# Reading a minibinder interface, edit by edit

The starting design is a 67-residue minibinder of three helices, set against a DUF4375 domain-containing protein from Paenibacillus. Its second helix runs along the middle of the site, flanked by the first and third, and meets aromatic side chains interspersed with charged ones.

Target sequence: MLTKIKEEELMYDNIAWICIMPFILKIQGKSMETKFDLYWKLNDGQRGLYMFYSYHNHTKSIFEFFWFAFYFMSEVRSWIGLKNGMSFFNEPEIINIYEELETLIESKYKSVDGTWLKASPSDIEKDKELFVSVNKLYIRYNTQVPHTIKEMNSYIRNHKEEFIEFE

Starting binder sequence: MESLAEFIRRAAKEYGPEKAREALADYFLDQFDRYVENGESATAEQLEEFSDQFSDYFRELRDALEE

The two are predicted to dock like this:
């Protein structure tokens, strides 16, 4: 299942988003069954885009960046999906950020026996050391994301048959 | 009628647990997006309220994936 685009859109700076946006938006508000049925049909590159933008679209503040990372790691245990997606695109720089954030959150919230403590979004307001560490990663993340998107755009342009049908 | 937990167990068996976790993460993000409404950045207070309202529900569904 491929995204239909106009020829001119291929060279847009947001072509990676254009390629996955219809799948993300099409299943908003749908049943879990509908979401699973669509998600299963995506190829590896499409799932990589899906995971990237699912998380990235929820990082508009340091609180979202922190808490949704904890959520992906602890509640649904899908953080590895982000790293696998970026591995597909050969994006080690953002994988390093994901891994450092994972190590930081595990050190604070994962007990020795492997159980997860509950993180509050307000924890970074109460713990200055945590805030400083998370904020350093958030700055790196926001600096890196435009580069990662450019590399995904390049991959898409070189592998159009995996993402695109022209109108 | 199949419960959500029963559906998730079946889906993990049919599609593999990794893909099921990814789709479940998206389902919960969709619930959050509906909770905030305006597409604006969520405040720490809004995230806290969402987390408090749904934490037991999230754990139930996650636990179903791991069974």
């Amino acid at each position: 299942m491929l995204t239909k685009i106009k020829e001119e859109e291929l060279m847009y700076d947001n072509i990676a988003w254009i390629c996955i946006m219809p799948f993300i938006l099409k299943i908003q508000g749908k049943s879990m069954e509908t979401k699973f049925d669509l998600y299963w049909k995506l190829n590896d590159g499409q799932r990589g885009l899906y995971m990237f933008y699912s998380y990235h679209n929820h990082t508009k503040s340091i609180f979202e960046f922190f808490w949704f990372a904890f959520y992906f790691m602890s509640e649904v245990r899908s953080w590895i999906g982000l790293k696998n997606g970026m591995s597909f695109f050969n994006e080690p720089e953002i994988i390093n950020i994901y891994e450092e954030l994972e190590t930081l959150i595990e050190s604070k919230y994962k007990s020795v026996d492997g159980t997860w403590l509950k993180a509050s979004p307000s924890d970074i307001e109460k713990d200055k050391e945590l805030f400083v560490s998370v904020n350093k990663l958030y700055i790196r993340y926001n600096t890196q994301v435009p580069h990662t998107i450019k590399e995904m755009n390049s991959y898409i342009r070189n592998h159009k048959e995996e993402f695109i049908e022209f109108e | 009628m199949e419960s959500l937990a029963e559906f998730i167990r079946r889906a993990a068996k049919e599609y593999g647990p990794e893909k099921a976790r990814e789709a479940l993460a998206d389902y919960f993000l969709d619930q959050f997006d509906r909770y905030v409404e305006n597409g604006e950045s969520a405040t720490a207070e809004q995230l806290e309220e969402f987390s408090d309202q749904f934490s037991d529900y999230f754990r139930e569904l996650r636990d179903a994936l791991e069974e």

All structures and binding effects here are computed and would need experiments to confirm them. Each candidate makes one edit to the binder and is compared with the working design, the best so far.

## Y to F at position 27

Q: Binder Y27, in helix 2, rests against target M32 and K35. With F there, is predicted binding preserved, improved or reduced?

A: Preserved. F keeps both neighbors, suggesting the hydroxyl adds little, though contacts elsewhere with target V76 and K60 lapse. Y stays.

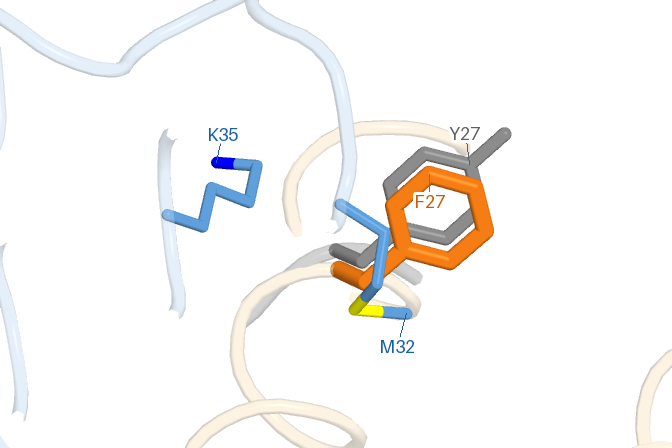
Y to F at position 27 beside target M32 and K35, with the old side chain gray, the new orange and target residues blue. Here and below, any dashes link polar atoms that lie close in one sampled model; only those that persist from model to model count as bonds in the text.

## S to Y at position 55

Q: Binder S55, in helix 3, has no consistent target partner. True or false: Y would cost some binding.

A: False; predicted binding is retained. The ring reaches target E75 and K118, but touching these flexible, charged side chains apparently earns little. S stays.

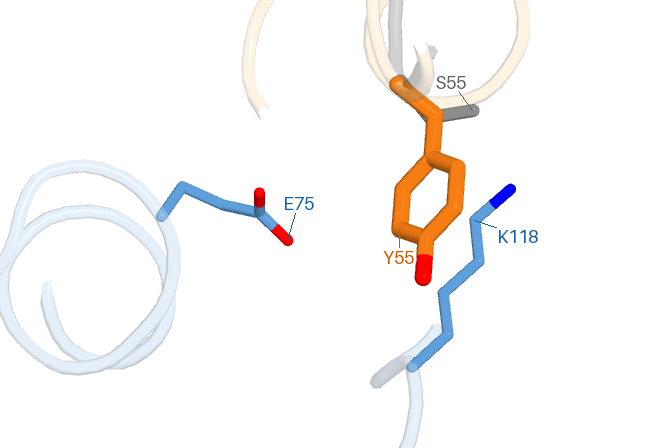
S to Y at position 55, with target E75 and K118.

## F to Q at position 7

Q: Binder F7, in helix 1, lies against target M32, E33 and F36. How would Q change the interaction?

A: Probably very little, by prediction. Q hydrogen-bonds to target E33's backbone and binder I8 reaches F36, perhaps offsetting lost nonpolar contact. F stays.

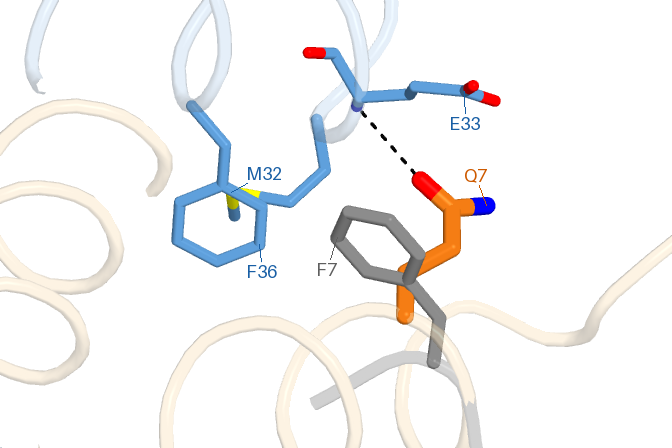
F to Q at position 7, with target M32, E33 and F36.

## E to P at position 48

Q: Binder E48, in helix 3, hydrogen-bonds to target S120 and touches P121. Is P good or bad for binding?

A: Bad, as predicted, although the candidate cannot be placed reliably and its contacts are unknown. Proline lacks E's polar tip and may disturb the helix. E stays.

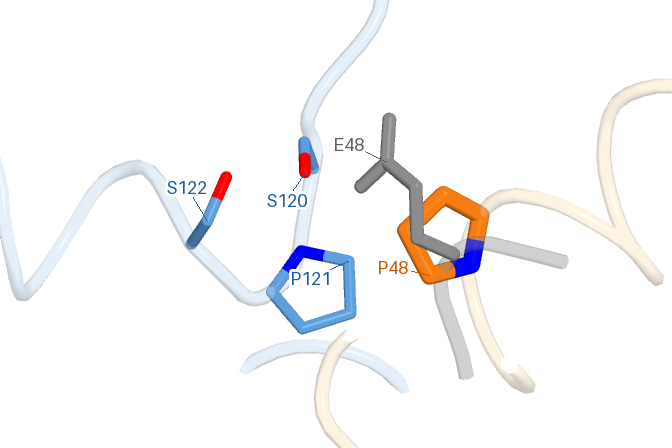
E to P at position 48, with target S120, P121 and S122.

## A to W at position 20

Q: Binder A20, in helix 2, touches target F36. Does W preserve, improve or reduce binding?

A: It reduces predicted binding. W adds contact with target M32, but binder A25 loses target V76, hinting that the bulk displaces the helix. A stays.

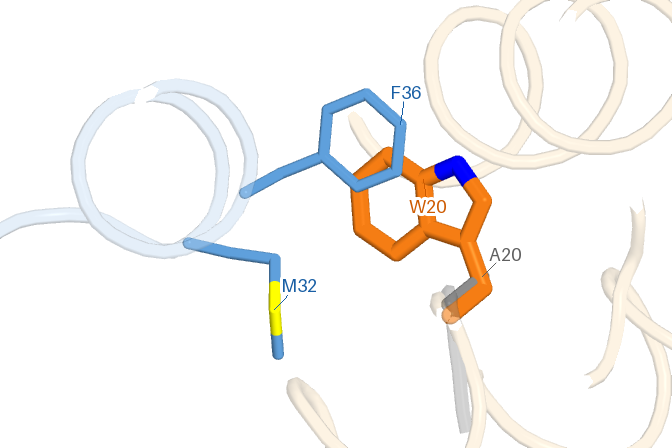
A to W at position 20, with target M32 and F36.

## S to P at position 41

Q: Binder S41, in the loop before helix 3, touches target K60. True or false: P would cost some binding.

A: False; predicted binding rises. P touches the same K60, so contacts do not explain the gain. It may stiffen the loop where binder A42's backbone bonds to target S61 and E64. P joins the working design.

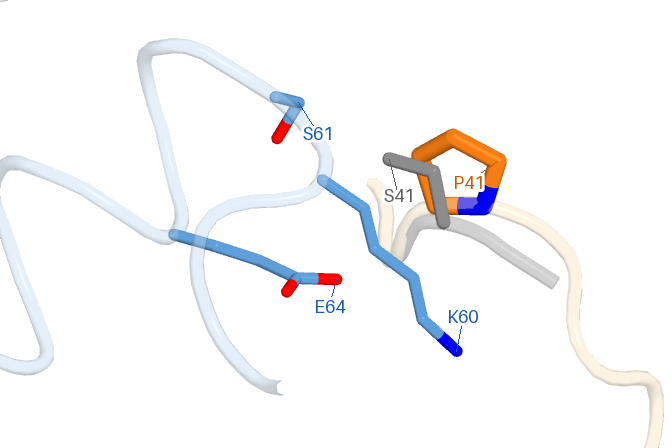
S to P at position 41, with target K60, S61 and E64.

## I to V at position 8

Q: Binder I8, in helix 1, touches target M32. How would V change the interaction?

A: No real change is expected. V still reaches M32, so the extra carbon seems dispensable. I8 stays.

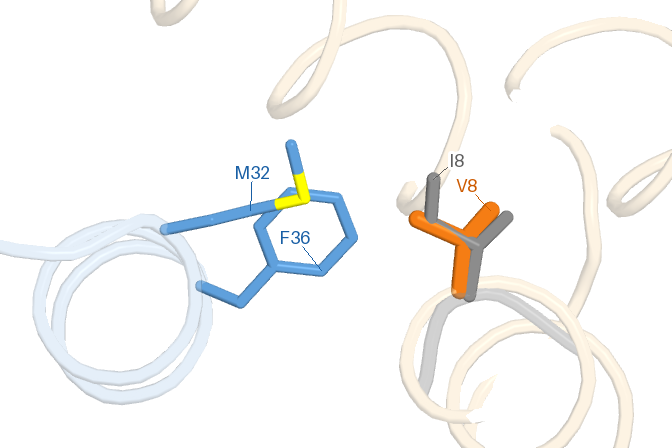
I to V at position 8, with target M32 and F36.

## P to Y at position 41

Q: Binder P41 now sits against target K60. Good or bad for binding: Y in this loop position?

A: Bad, by prediction. Like S and P, Y touches K60, which suggests that proline's advantage lies in shaping the backbone. P stays.

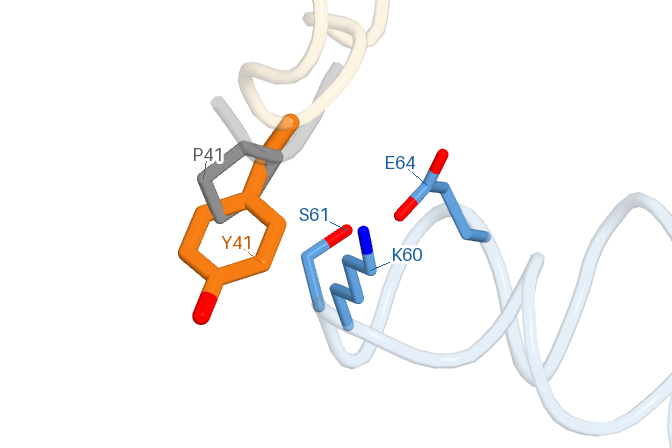
P to Y at position 41, with target K60, S61 and E64.

## F to P at position 32

Q: Binder F32, in helix 2, meets target H58 and F68. With P, is binding preserved, improved or reduced?

A: Reduced, as modelled. P keeps only F68. Other binder residues gain contact with target Y71 but lose R47, V76 and F63. Losing the aromatic ring and straining the helix could both contribute. F stays.

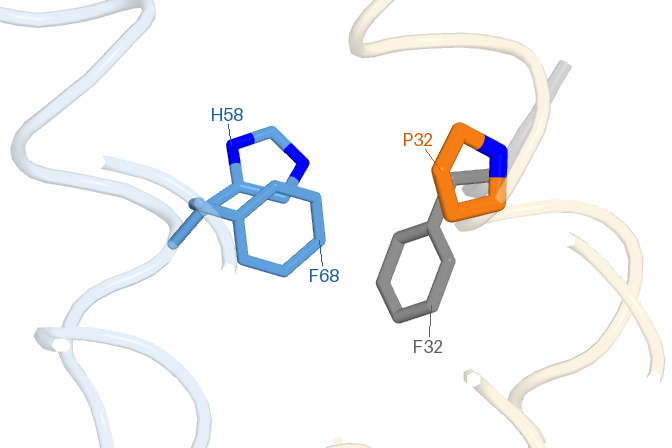
F to P at position 32, with target H58 and F68.

## A to Y at position 44

Q: Binder A44, opening helix 3, nestles against target F63, P121 and S122. True or false: Y would cost some binding.

A: True; predicted binding falls. Y keeps P121 and S122 but loses F63, probably because the ring is too large for this niche. A stays.

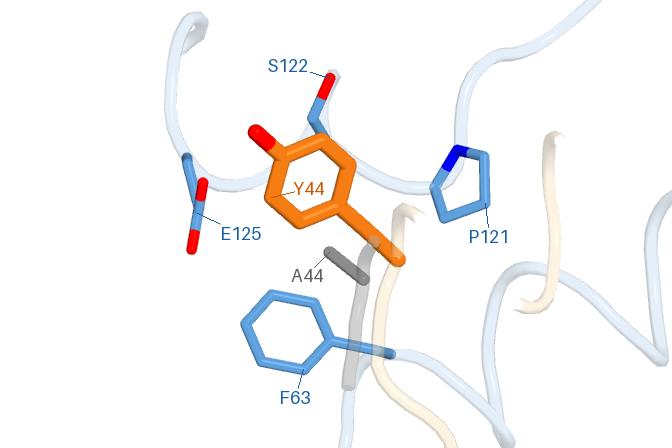
A to Y at position 44, with target F63, P121, S122 and E125.

## E to Q at position 22

Q: Binder E22, in helix 2, hydrogen-bonds to target Y39, touches M51 and forms a salt bridge with R47. How would Q change the interaction?

A: It is predicted to weaken it. Q keeps Y39 and M51 and adds target G81, but the salt bridge disappears. With shape nearly unchanged, the missing charge is the likely cause. E stays.

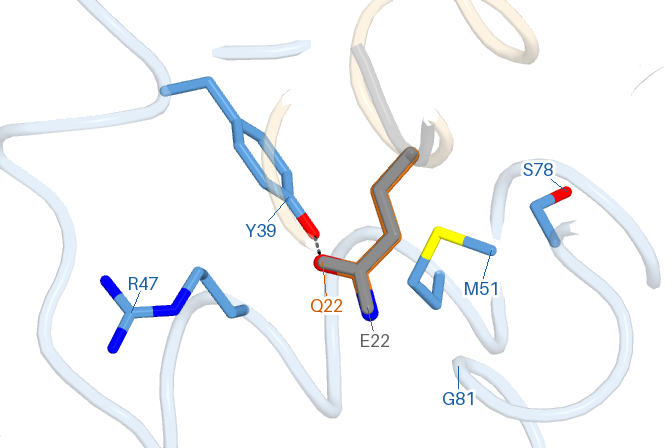
E to Q at position 22, with target Y39, R47, M51, S78 and G81.

## Y to H at position 15

Q: Binder Y15, in helix 1, leans on target W40. Is H good or bad for binding?

A: Good, by prediction. H keeps the contact and adds a hydrogen bond to W40, which binder A11 now reaches too, while binder L24 loses target M32. The smaller, polar ring seems to suit W40 better. H is carried forward.

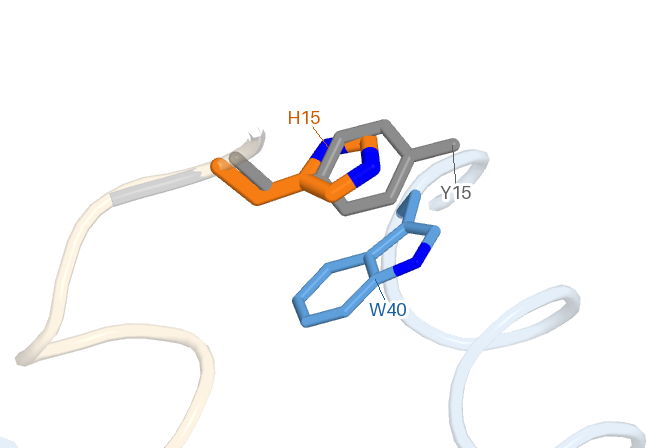
Y to H at position 15, with target W40.

## F to I at position 32

Q: Binder F32 still meets target H58 and F68. Does I preserve, improve or reduce binding?

A: It reduces predicted binding. Like P, it touches only F68, and binder A44 and E48 lose target S122 and P121, respectively. Isoleucine tolerates a helix, so the aromatic ring itself probably matters. F stays.

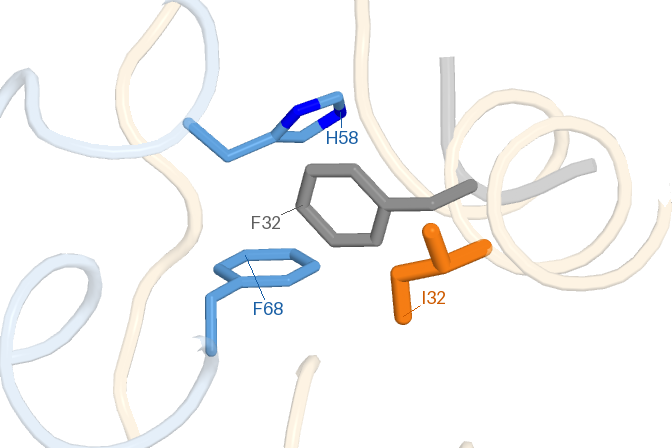
F to I at position 32, with target H58 and F68.

## F to V at position 28

Q: Binder F28, in helix 2, contacts target Y71. True or false: V would cost some binding.

A: False; a gain is predicted. V keeps Y71, binder S55 now touches and hydrogen-bonds to that tyrosine, and binder R21 bonds to target R77's backbone. Less bulk may let these neighbors settle in, though binder F32 loses target H58. V is carried forward.

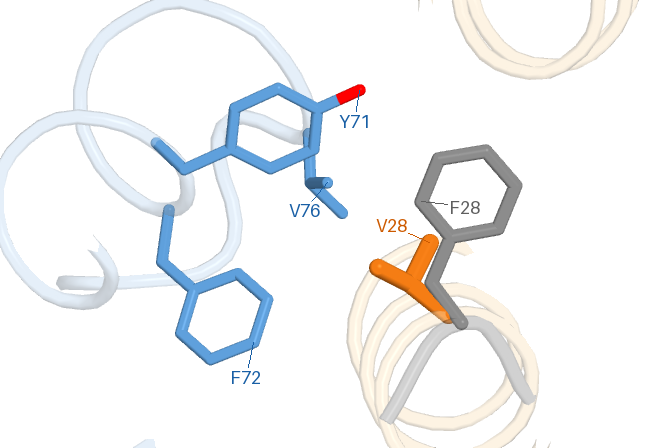
F to V at position 28, with target Y71, F72 and V76.

## R to S at position 62

Q: Binder R62, in helix 3, hydrogen-bonds to the backbone of target S74 and E75 and lies along E75, V76 and the similarly charged R77. How would S change the interaction?

A: It is predicted to weaken it greatly. S keeps only the bond to E75's backbone, and the hydrogen bonds from binder R21 and S55 vanish. Arginine's reach and hydrogen bonding apparently outweigh any repulsion. R stays.

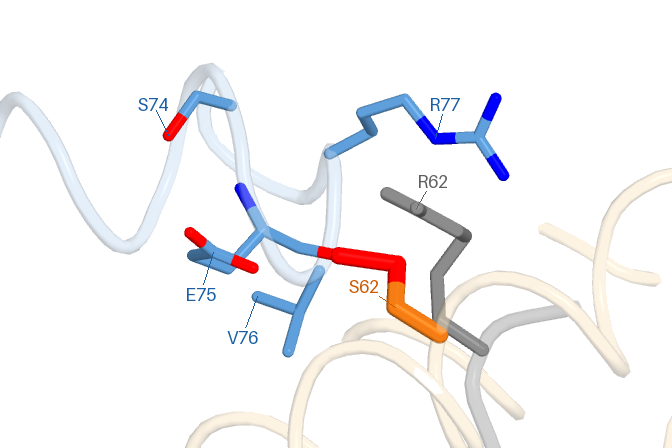
R to S at position 62, with target S74, E75, V76 and R77.

## E to D at position 66

Q: Binder E66, in helix 3, lies against target R77 and forms a salt bridge with it. Good or bad for binding: D?

A: Bad, as computed. D keeps the bridge but not the close fit, and binder S55 loses target Y71. Binder R62 gains a bridge to target E75, yet side-chain length seems to matter alongside charge. E stays.

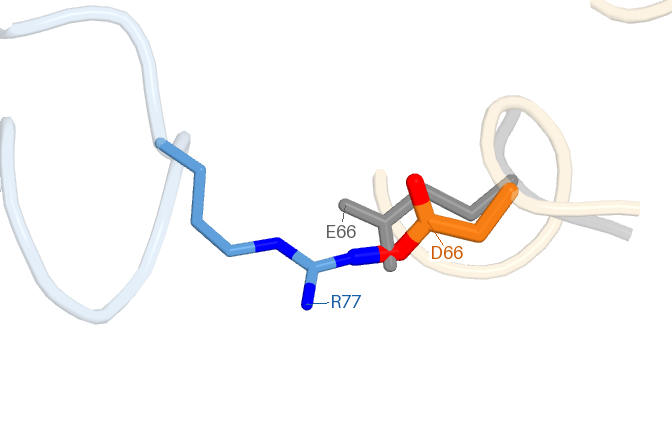
E to D at position 66, with target R77.

## P to K at position 17

Q: Binder P17, at the start of helix 2, makes no lasting target contact. With K, is binding preserved, improved or reduced?

A: Improved, by prediction, although K has no lasting contact either. Binder D26 gains a hydrogen bond to target S54 and binder R62 a salt bridge to E75, while contacts with target F36, R77 and W67 drop away. The effect is probably indirect, perhaps through helix positioning. K is carried forward.

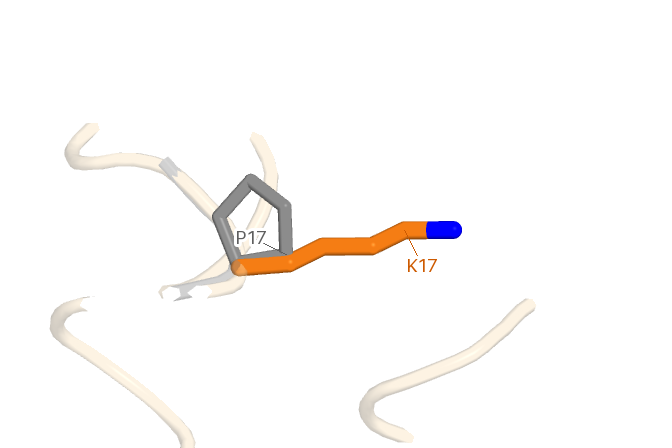
P to K at position 17, with no target residue near enough to draw.

## K to F at position 19

Q: Binder K19, in helix 2, lies against target W40 and R47, close to the latter's positive charge. True or false: F would cost some binding.

A: True; the predicted loss is large. No dependable binding arrangement emerges, so the cause is uncertain. A rigid ring may not fit where a flexible lysine does. K stays.

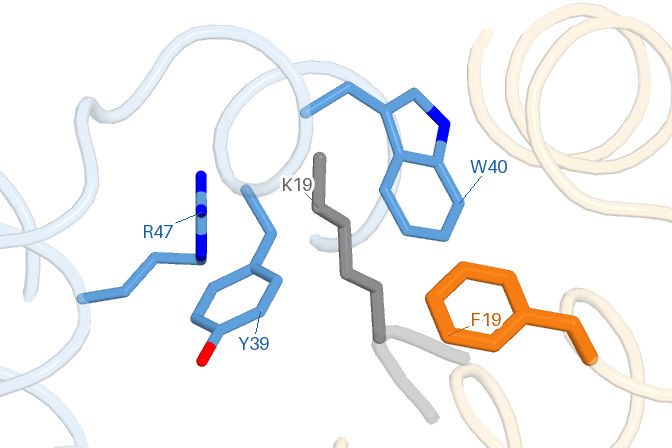
K to F at position 19, laid onto the earlier design's pose, with target Y39, W40 and R47.

## T to D at position 43

Q: Binder T43, in the loop before helix 3, only grazes target F63. How would D change the interaction?

A: Hardly at all, by prediction. D also just brushes F63, so this side chain probably contributes little. T stays.

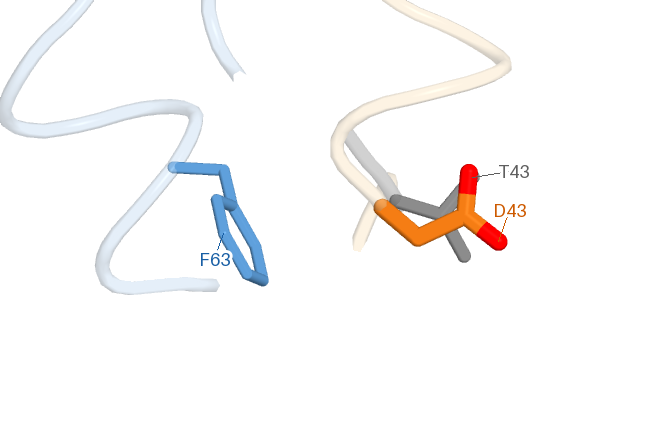
T to D at position 43, with target F63.

## The final design

The best design combines S to P at position 41, Y to H at position 15, F to V at position 28 and P to K at position 17. It is predicted to bind far better than the start, with a confidently modelled interface.

Final binder sequence: MESLAEFIRRAAKEHGKEKAREALADYVLDQFDRYVENGEPATAEQLEEFSDQFSDYFRELRDALEE

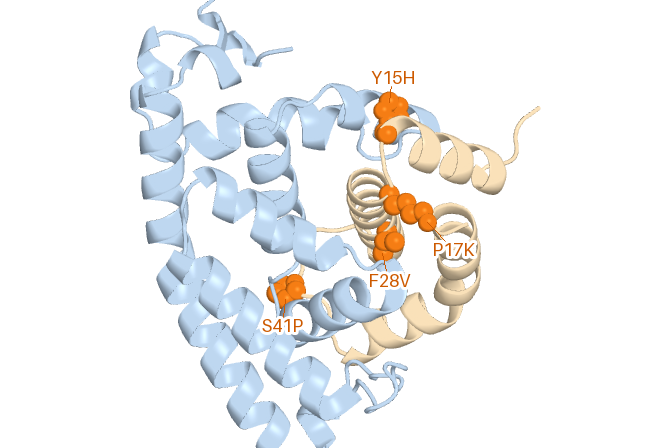
The final complex, with the target pale blue, the binder pale orange and side chains that differ from the start as orange spheres.

## What this target wants from a binder

The predictions favor a central helix that fits closely against the target's aromatic surface. On the binder, that means aromatic F32 against target F68, compact V28 beside Y71 and F72, and acidic E22 near Y39 and R47. Binder D26, L29, D33 and L47 also make close contacts, though no edit tests them.

Around that core, the predictions favor H15 for hydrogen bonding to target W40, flexible K19 beside it, long R62 reaching E75, and E over D at position 66. Proline suits loop position 41, while lysine is preferred at position 17. Positions 7, 8, 27, 43 and 55 tolerate the substitutions tried.

The predictions argue against large rings at binder positions 19, 20 and 44, proline at helical positions 32 and 48, removing the charge at 22, and shortening the side chain at 62.